Researcher: The target is a LexA repressor DNA-binding domain-containing protein from Bacillus infantis. Its site is mostly helical, rich in lysine and arginine, and bordered by a loop.

The target sequence is: MDYYYDEDRKTREEQVEEKEQAVLDAIEKLTERMSYSPSVGEITSACQSIKSKSTTHAYLKRLQRKGFIDWEPHSMRTIKIIKSSSAD

The starting 72-residue minibinder is: GPEEEEDFYPEEVAKGLRAFLRREGLTELAKLYAPENVTHATIVALIDKLDSEDLTYALDQAVNKGEAKRAQ

Co-folded model of the target and the binder:
């Protein structure tokens, strides 16, 4: 079992979708705990598998494109959840 | 304050972004991503411009590769 090196066994799409899901889950958890929208930095810190804010930004843009969130990328704390992860 | 504009793996990210952009035929754009030009702001601008799943994947792989090298 090689779970430290699993990225070679999954398709590119599956790997991206897993991290999108992790980001969405972090947004939901942080928003409920804090009662306001998390920053990109706070989301990055909550996601063990994401090591830079630039990467988090990419996943947020993808979540917005897929209709899970809306946000203003250049303004802090503007993320709105449109479809929660449990609504799948 | 405002969001930090640092990236932790500029050499690996620059390498990955340049390879991605060249594969997409954007060779002149690729020249802009030397390691000294890889910042949160420049990467965000690229993400916003291209809106590409393949870019997201390339960025993530480059960051992971930088992390693996740091952990050696």
């Amino acid at each position: 079992m090689d779970y430290y090196y699993d990225e070679d066994r999954k398709t590119r799409e599956e790997q991206v979708e897993e991290k999108e899901q992790a980001v969405l889950d972090a947004i939901e958890k942080l928003t409920e705990r804090m009662s306001y929208s998390p920053s990109v930095g706070e989301i990055t810190s909550a996601c063990q598998s994401i090591k830079s804010k630039s990467t988090t930004h990419a996943y947020l843009k993808r979540l917005q494109r897929k209709g899970f969130i809306d946000w203003e990328p250049h303004s802090m704390r503007t993320i709105k959840i449109i479809k929660s992860s449990s609504a799948d | 304050g405002p969001e930090e504009e640092e990236d932790f793996y500029p050499e690996e990210v620059a390498k990955g972004l340049r390879a991605f952009l060249r594969r997409e035929g954007l060779t002149e754009l690729a020249k802009l991503y030397a390691p000294e030009n890889v910042t949160h702001a420049t990467i965000v601008a690229l993400i916003d411009k291209l809106d590409s799943e393949d870019l997201t994947y390339a960025l993530d792989q480059a960051v992971n590769k930088g992390e693996a090298k740091r952990a050696q």

Modeller: All structures and binding outcomes here are computed, so treat them as plausible estimates rather than measurements.

Researcher: The first mutant changes binder F to H at position 8 and I to K at 43. F8, in a loop, grazes target K51; I43, on helix 3, rests against target S54. Should these go into affinity maturation?

Modeller: No, they are predicted to undermine binding, so the starting design remains the parent. No reliable pose emerges. Lysine may be unwelcome on such a positive surface.

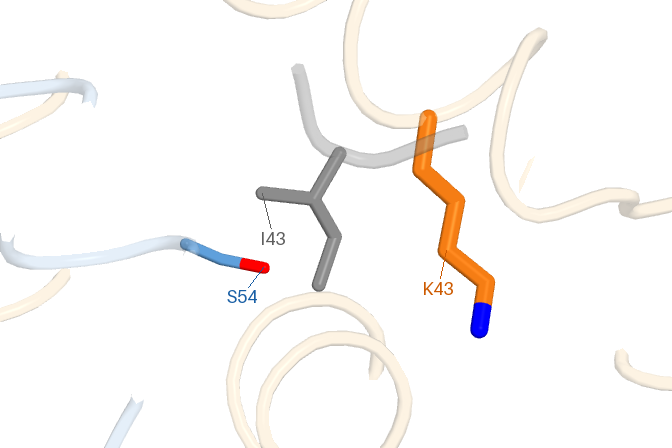
I to K at 43 is overlaid on the parent's pose near target S54, with the old side chain gray, the new orange and the target's residues blue. The close-ups each come from a single predicted structure, whose polar contacts are dashed; the description keeps to bonds found in a majority of the models.

Researcher: Take D to N at position 48 and L to K at 59. D48 hydrogen-bonds to target H57 and salt-bridges target K61; L59, on helix 4, touches target S54 and T55. How does this rank?

Modeller: Below the parent in predicted binding, with its placement uncertain. Losing an acid while adding a base probably spoils the charge match.

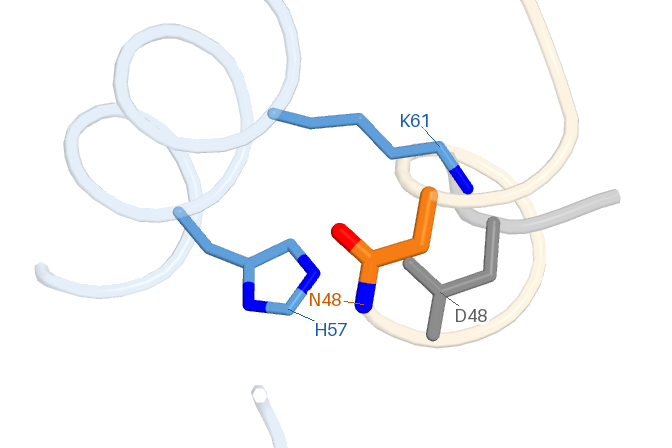
D to N at 48 is overlaid on the parent's pose beside target H57 and K61.

Researcher: How do E to N at position 5 and D to E at 54 stack up? Loop residue E5 brushes target K53, and D54, on helix 4, salt-bridges target R12.

Modeller: Ahead in modelled binding, so both carry forward. N5 has no stable contact, while E54 keeps the bridge. Glutamate's longer reach may help, but neither mutation is isolated.

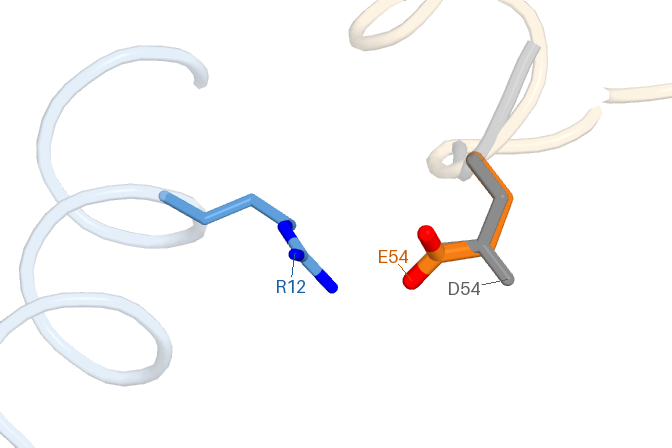
D to E at 54 is shown with target R12.

Researcher: Next come I to L at position 47 and E to V at 53. On helix 3, I47 touches target H57, A58 and K61. On helix 4, E53 touches target V16 and salt-bridges target R62, but lies near the target's acidic E13. Is the mutant likely stickier?

Modeller: Yes, it is predicted stickier and becomes the parent. L47 meets target A58 and K61, and V53 meets target E13, V16 and R62. Binder T56 gains contact with target V16, while binder D48 loses its hydrogen bond. Replacing charge repulsion with compact nonpolar packing may outweigh the lost bridge, though leucine could also contribute.

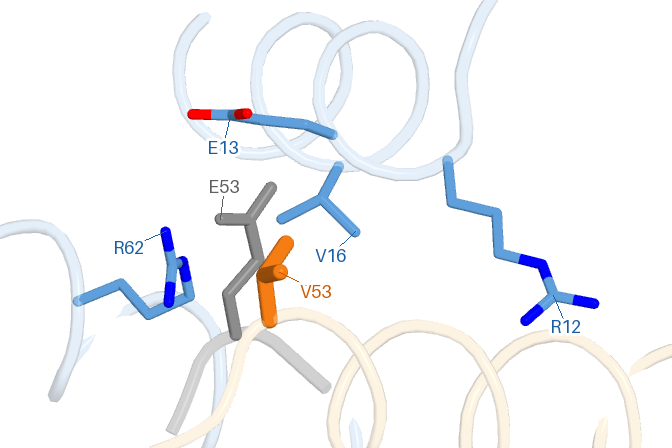
E to V at 53 is shown among target R12, E13, V16 and R62.

Researcher: Consider E to A at position 6 and E to R at 54. Loop residue E6 salt-bridges target K53; E54 has no stable contact in this parent. Is affinity gained or lost?

Modeller: The prediction is a large loss, with no dependable pose. Both mutations make the binder more positive, which plausibly works against it at this basic site.

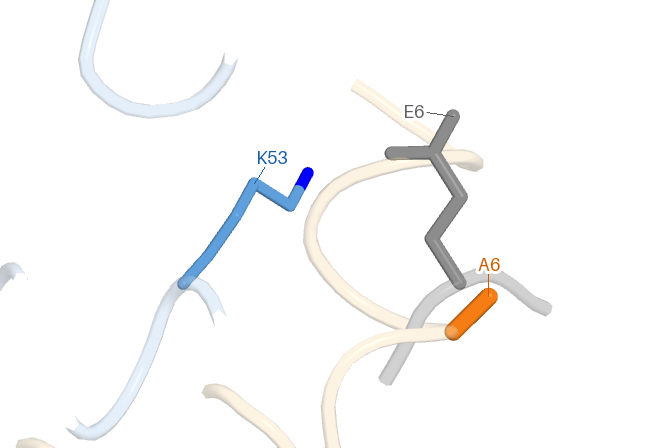
E to A at 6 is overlaid on the parent's pose near target K53.

Researcher: Would L to Y at position 47 and L to F at 59 strengthen the grip? L47 lies against target A58 and K61, and L59 against target S54.

Modeller: No, the computed grip is far weaker, and the pose is unresolved. Aromatic rings may be too bulky where the helices meet.

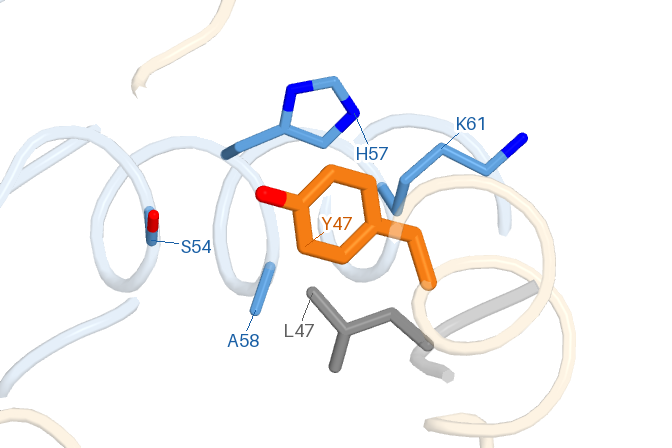
L to Y at 47 is shown with target S54, H57, A58 and K61.

Researcher: Should H to D at position 40 and V to R at 53 enter affinity maturation? H40, on helix 3, touches target K53 and hydrogen-bonds to target S54; V53 nestles against target E13, V16 and R62.

Modeller: No, they are expected to undermine binding severely. No clear pose results. Arginine may crowd and repel target R62, while aspartate cannot reproduce histidine's ring packing.

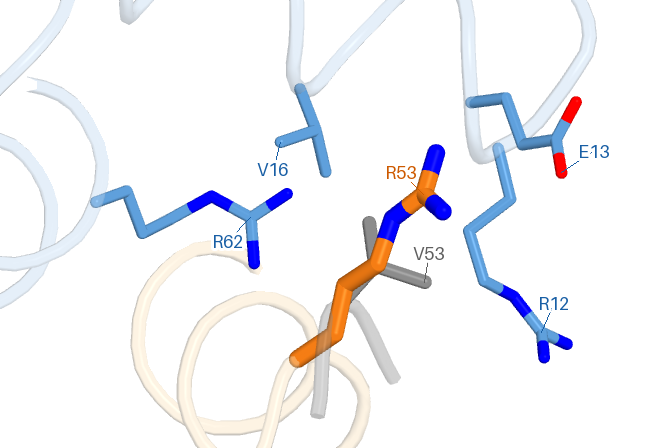
V to R at 53 is shown among target R12, E13, V16 and R62.

Researcher: Where would L to H at position 59 with D to Y at 60 rank? L59 touches target S54. D60, also on helix 4, salt-bridges target K19, touches target T55 and hydrogen-bonds to target Y59.

Modeller: Far below the parent in the predictions, without a trustworthy pose. Tyrosine lacks aspartate's charge and compactness, so that polar network probably breaks.

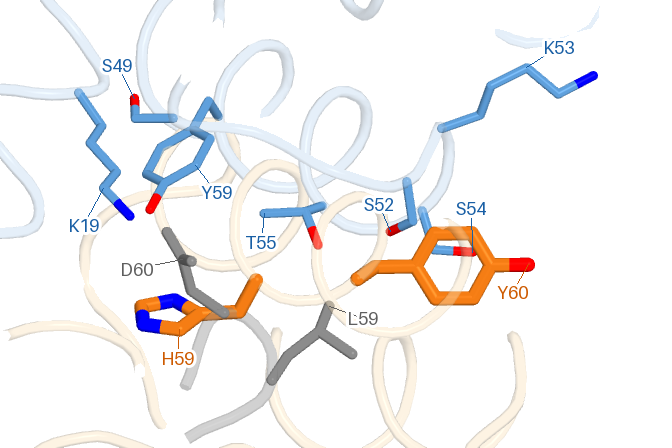
D to Y at 60 and L to H at 59 are overlaid on the parent's pose near target K19, S54, T55 and Y59.

Researcher: How do E to D at position 3 and V to L at 63 compare with the parent? Loop residue E3 has no lasting contact; V63, on helix 4, meets target K51 and S52.

Modeller: Far behind in computed binding, with no settled pose. Leucine may overfill the space beside the target loop, though the contacts cannot establish that.

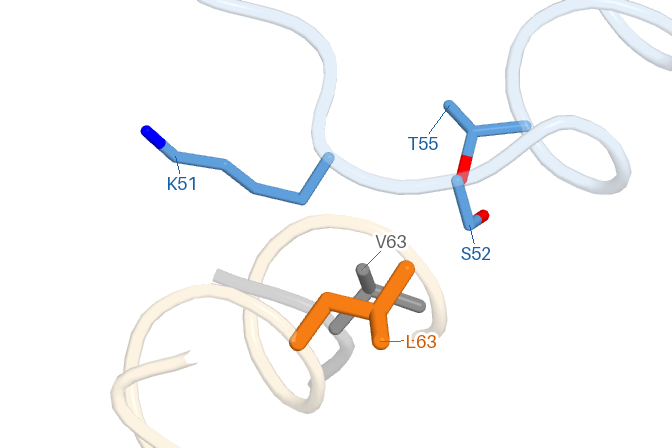
V to L at 63 is shown with target K51, S52 and T55.

Researcher: Are Y to D at position 9 and V to I at 44 likely to make it stickier? Loop residue Y9 hydrogen-bonds to target S54; V44, on helix 3, touches target H57.

Modeller: Yes, much stickier by prediction, making this the parent. I44 still meets target H57, and D9 has no stable contact. Binder D7 now hydrogen-bonds to target S52 and the backbone of target K53, while binder L59 leaves target S54. A repositioned loop, added negative charge or fuller packing by isoleucine could each contribute.

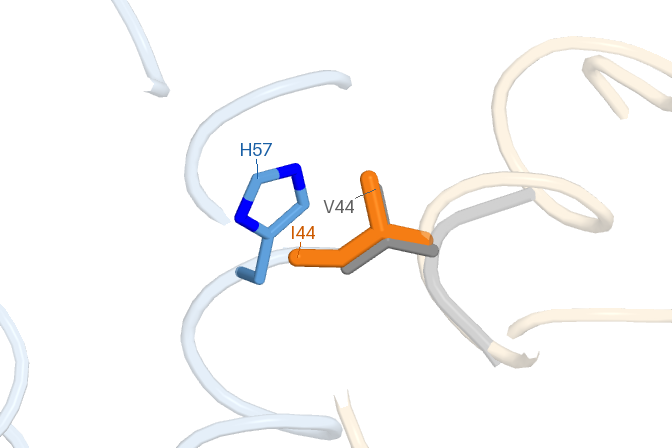
V to I at 44 is shown beside target H57.

Researcher: Do L to M at position 47 and Y to F at 57 gain or lose affinity? L47 contacts target A58 and K61; Y57, on helix 4, covers target R12, Q15 and V16.

Modeller: Predicted affinity falls sharply. Both residues keep those neighbours, and M47 adds target H57, so the contacts do not explain the loss.

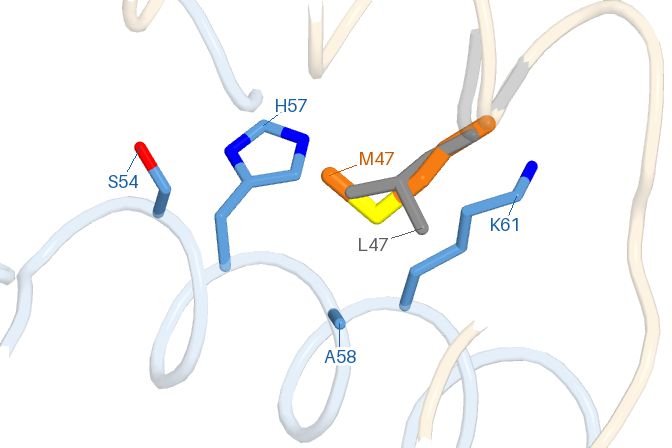
L to M at 47 is shown with target S54, H57, A58 and K61.

Researcher: Would I to L at position 44 and D to I at 60 tighten the grip? I44 touches target H57, and D60 engages target K19, T55 and Y59.

Modeller: No, the modelled grip weakens greatly, leaving no convincing pose. Isoleucine can make neither of aspartate's polar bonds, a likely cost.

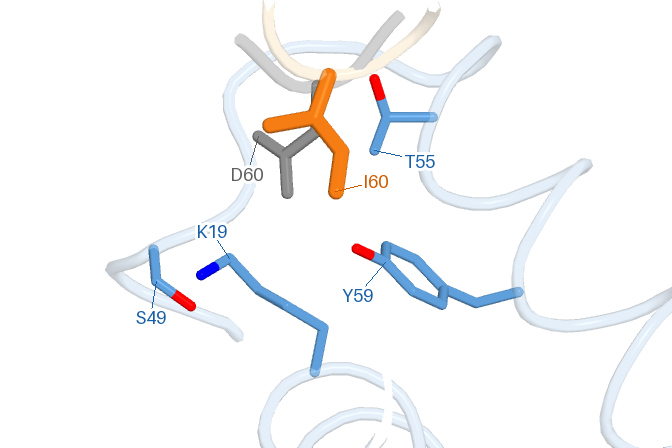
D to I at 60 is shown with target K19, S49, T55 and Y59.

Researcher: Do V to Y at position 53 and T to W at 56 belong in affinity maturation? V53 meets target E13, V16 and R62; T56, a helical turn along, sits among target V16, A58, Y59 and R62.

Modeller: No, predicted binding suffers badly, and placement is uncertain. Two large rings probably cannot fit where compact side chains sit.

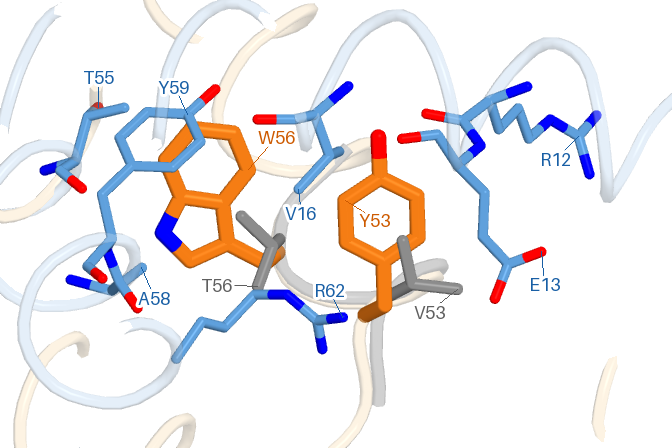
T to W at 56 and V to Y at 53 are overlaid on the parent's pose near target E13, V16, A58, Y59 and R62.

Researcher: How should D to K at position 51 with V to W at 53 rank? Loop residue D51 salt-bridges target R65, and V53 touches target E13, V16 and R62.

Modeller: Far below the parent in expected binding, with no reliable pose. Charge reversal likely repels target R65, and tryptophan may be oversized.

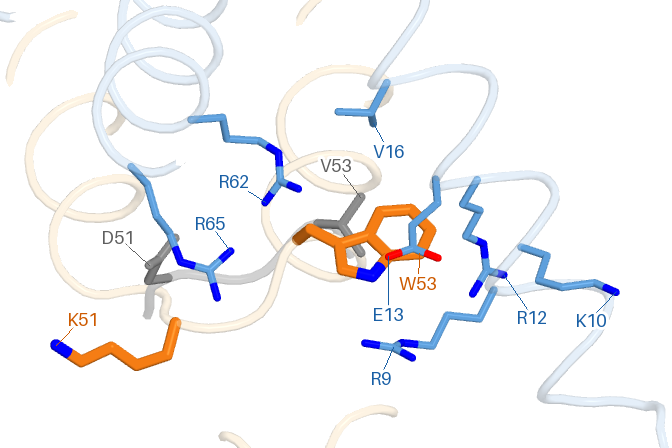
V to W at 53 and D to K at 51 are shown near target E13, V16, R62 and R65.

Researcher: How do D to F at position 7 and F to S at 8 stack up? Both loop residues touch target S52, and D7 hydrogen-bonds to it and to the backbone of target K53.

Modeller: Behind the parent, as modelled. F7 touches target S52 and S54, S8 has no stable contact, and binder E6 gains hydrogen bonds to target K53 and S54. These apparently fail to compensate for the lost interactions.

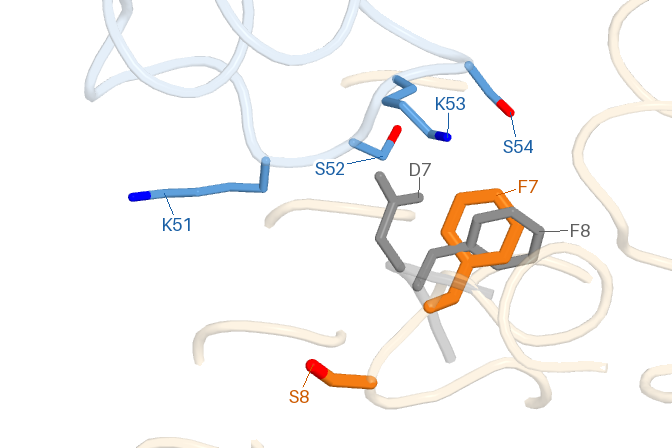
D to F at 7 and F to S at 8 are shown with target K51, S52, K53 and S54.

Researcher: Might T to W at position 56 and Y to E at 57 make it stickier? T56 contacts target V16, A58, Y59 and R62; Y57 lies across target R12, Q15 and V16.

Modeller: No, it is predicted to be far less sticky, with an unresolved pose. Tryptophan may crowd the interface, while glutamate gives up a broad packing surface.

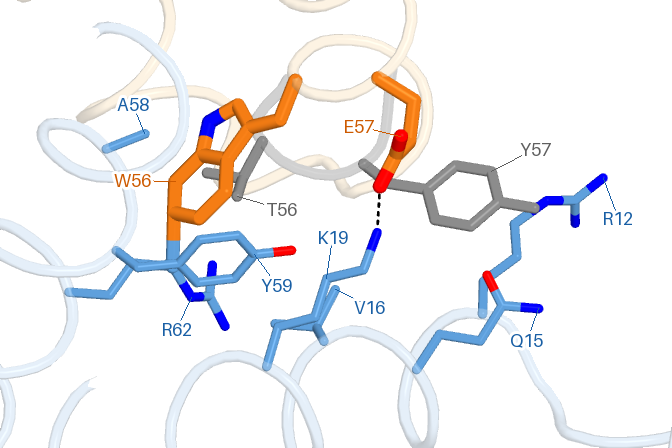
T to W at 56 and Y to E at 57 are shown near target R12, Q15, V16, Y59 and R62.

Researcher: Does affinity rise or fall with D to L at position 7 and L to V at 47? D7 hydrogen-bonds to target S52 and K53; L47 touches target A58 and K61.

Modeller: Computed affinity falls. L7 only skims target K51 and S52, and V47 keeps only target A58. Binder D48 regains its bond to target H57, and binder D60 adds packing against target Y59, but the lost loop bonds and shorter reach probably matter more.

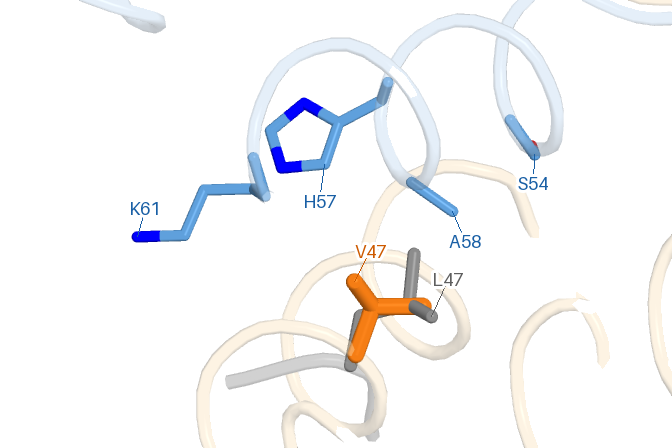
L to V at 47 is shown with target S54, H57, A58 and K61.

Researcher: Would F to Y at position 8 and D to N at 60 strengthen the grip? F8 touches target S52; D60 engages target K19, T55 and Y59.

Modeller: No, the predicted grip is much weaker, with no dependable pose. Asparagine preserves size but removes charge, suggesting the bridge to target K19 matters, though Y8 may share responsibility.

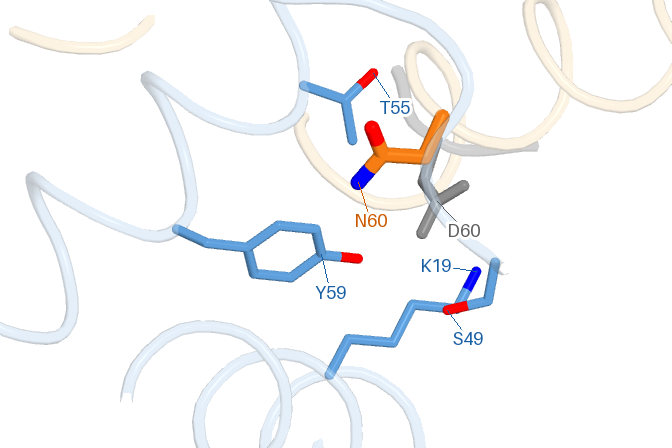
D to N at 60 is shown with target K19, S49, T55 and Y59.

Researcher: Which design is best overall?

Modeller: The one carrying N5, D9, I44, L47, V53 and E54. Its predicted binding is far better than the starting design's, with a confidently modelled interface where binder E54 salt-bridges target R9.

Its sequence is: GPEENEDFDPEEVAKGLRAFLRREGLTELAKLYAPENVTHATIIALLDKLDSVELTYALDQAVNKGEAKRAQ

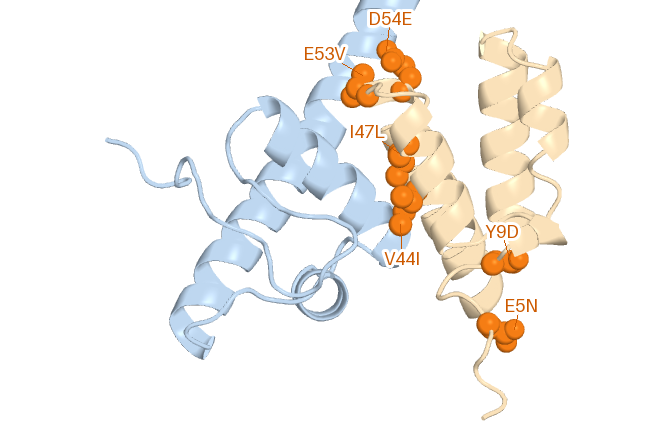
The final complex shows the target in pale blue and the binder in pale orange, with side chains that differ from the start as orange spheres.

Researcher: What does this target want from a binder?

Modeller: The mutations come in pairs, so individual preferences are inferred. The predictions favor acids facing the target's bases, with binder D60 at target K19, binder D48 at target K61 and binder D51 at target R65. They also favor hydrogen bonds from binder D7 and H40 to the target stretch from S52 to S54.

For packing, they favor binder I43, I44 and L47 on helix 3, and compact V53, T56 and V63 alongside aromatic Y57 on helix 4. They disfavor added positive charge, losing the acid at binder position 60, and large rings at 47, 53 or 56. Even conservative swaps can carry a large predicted cost.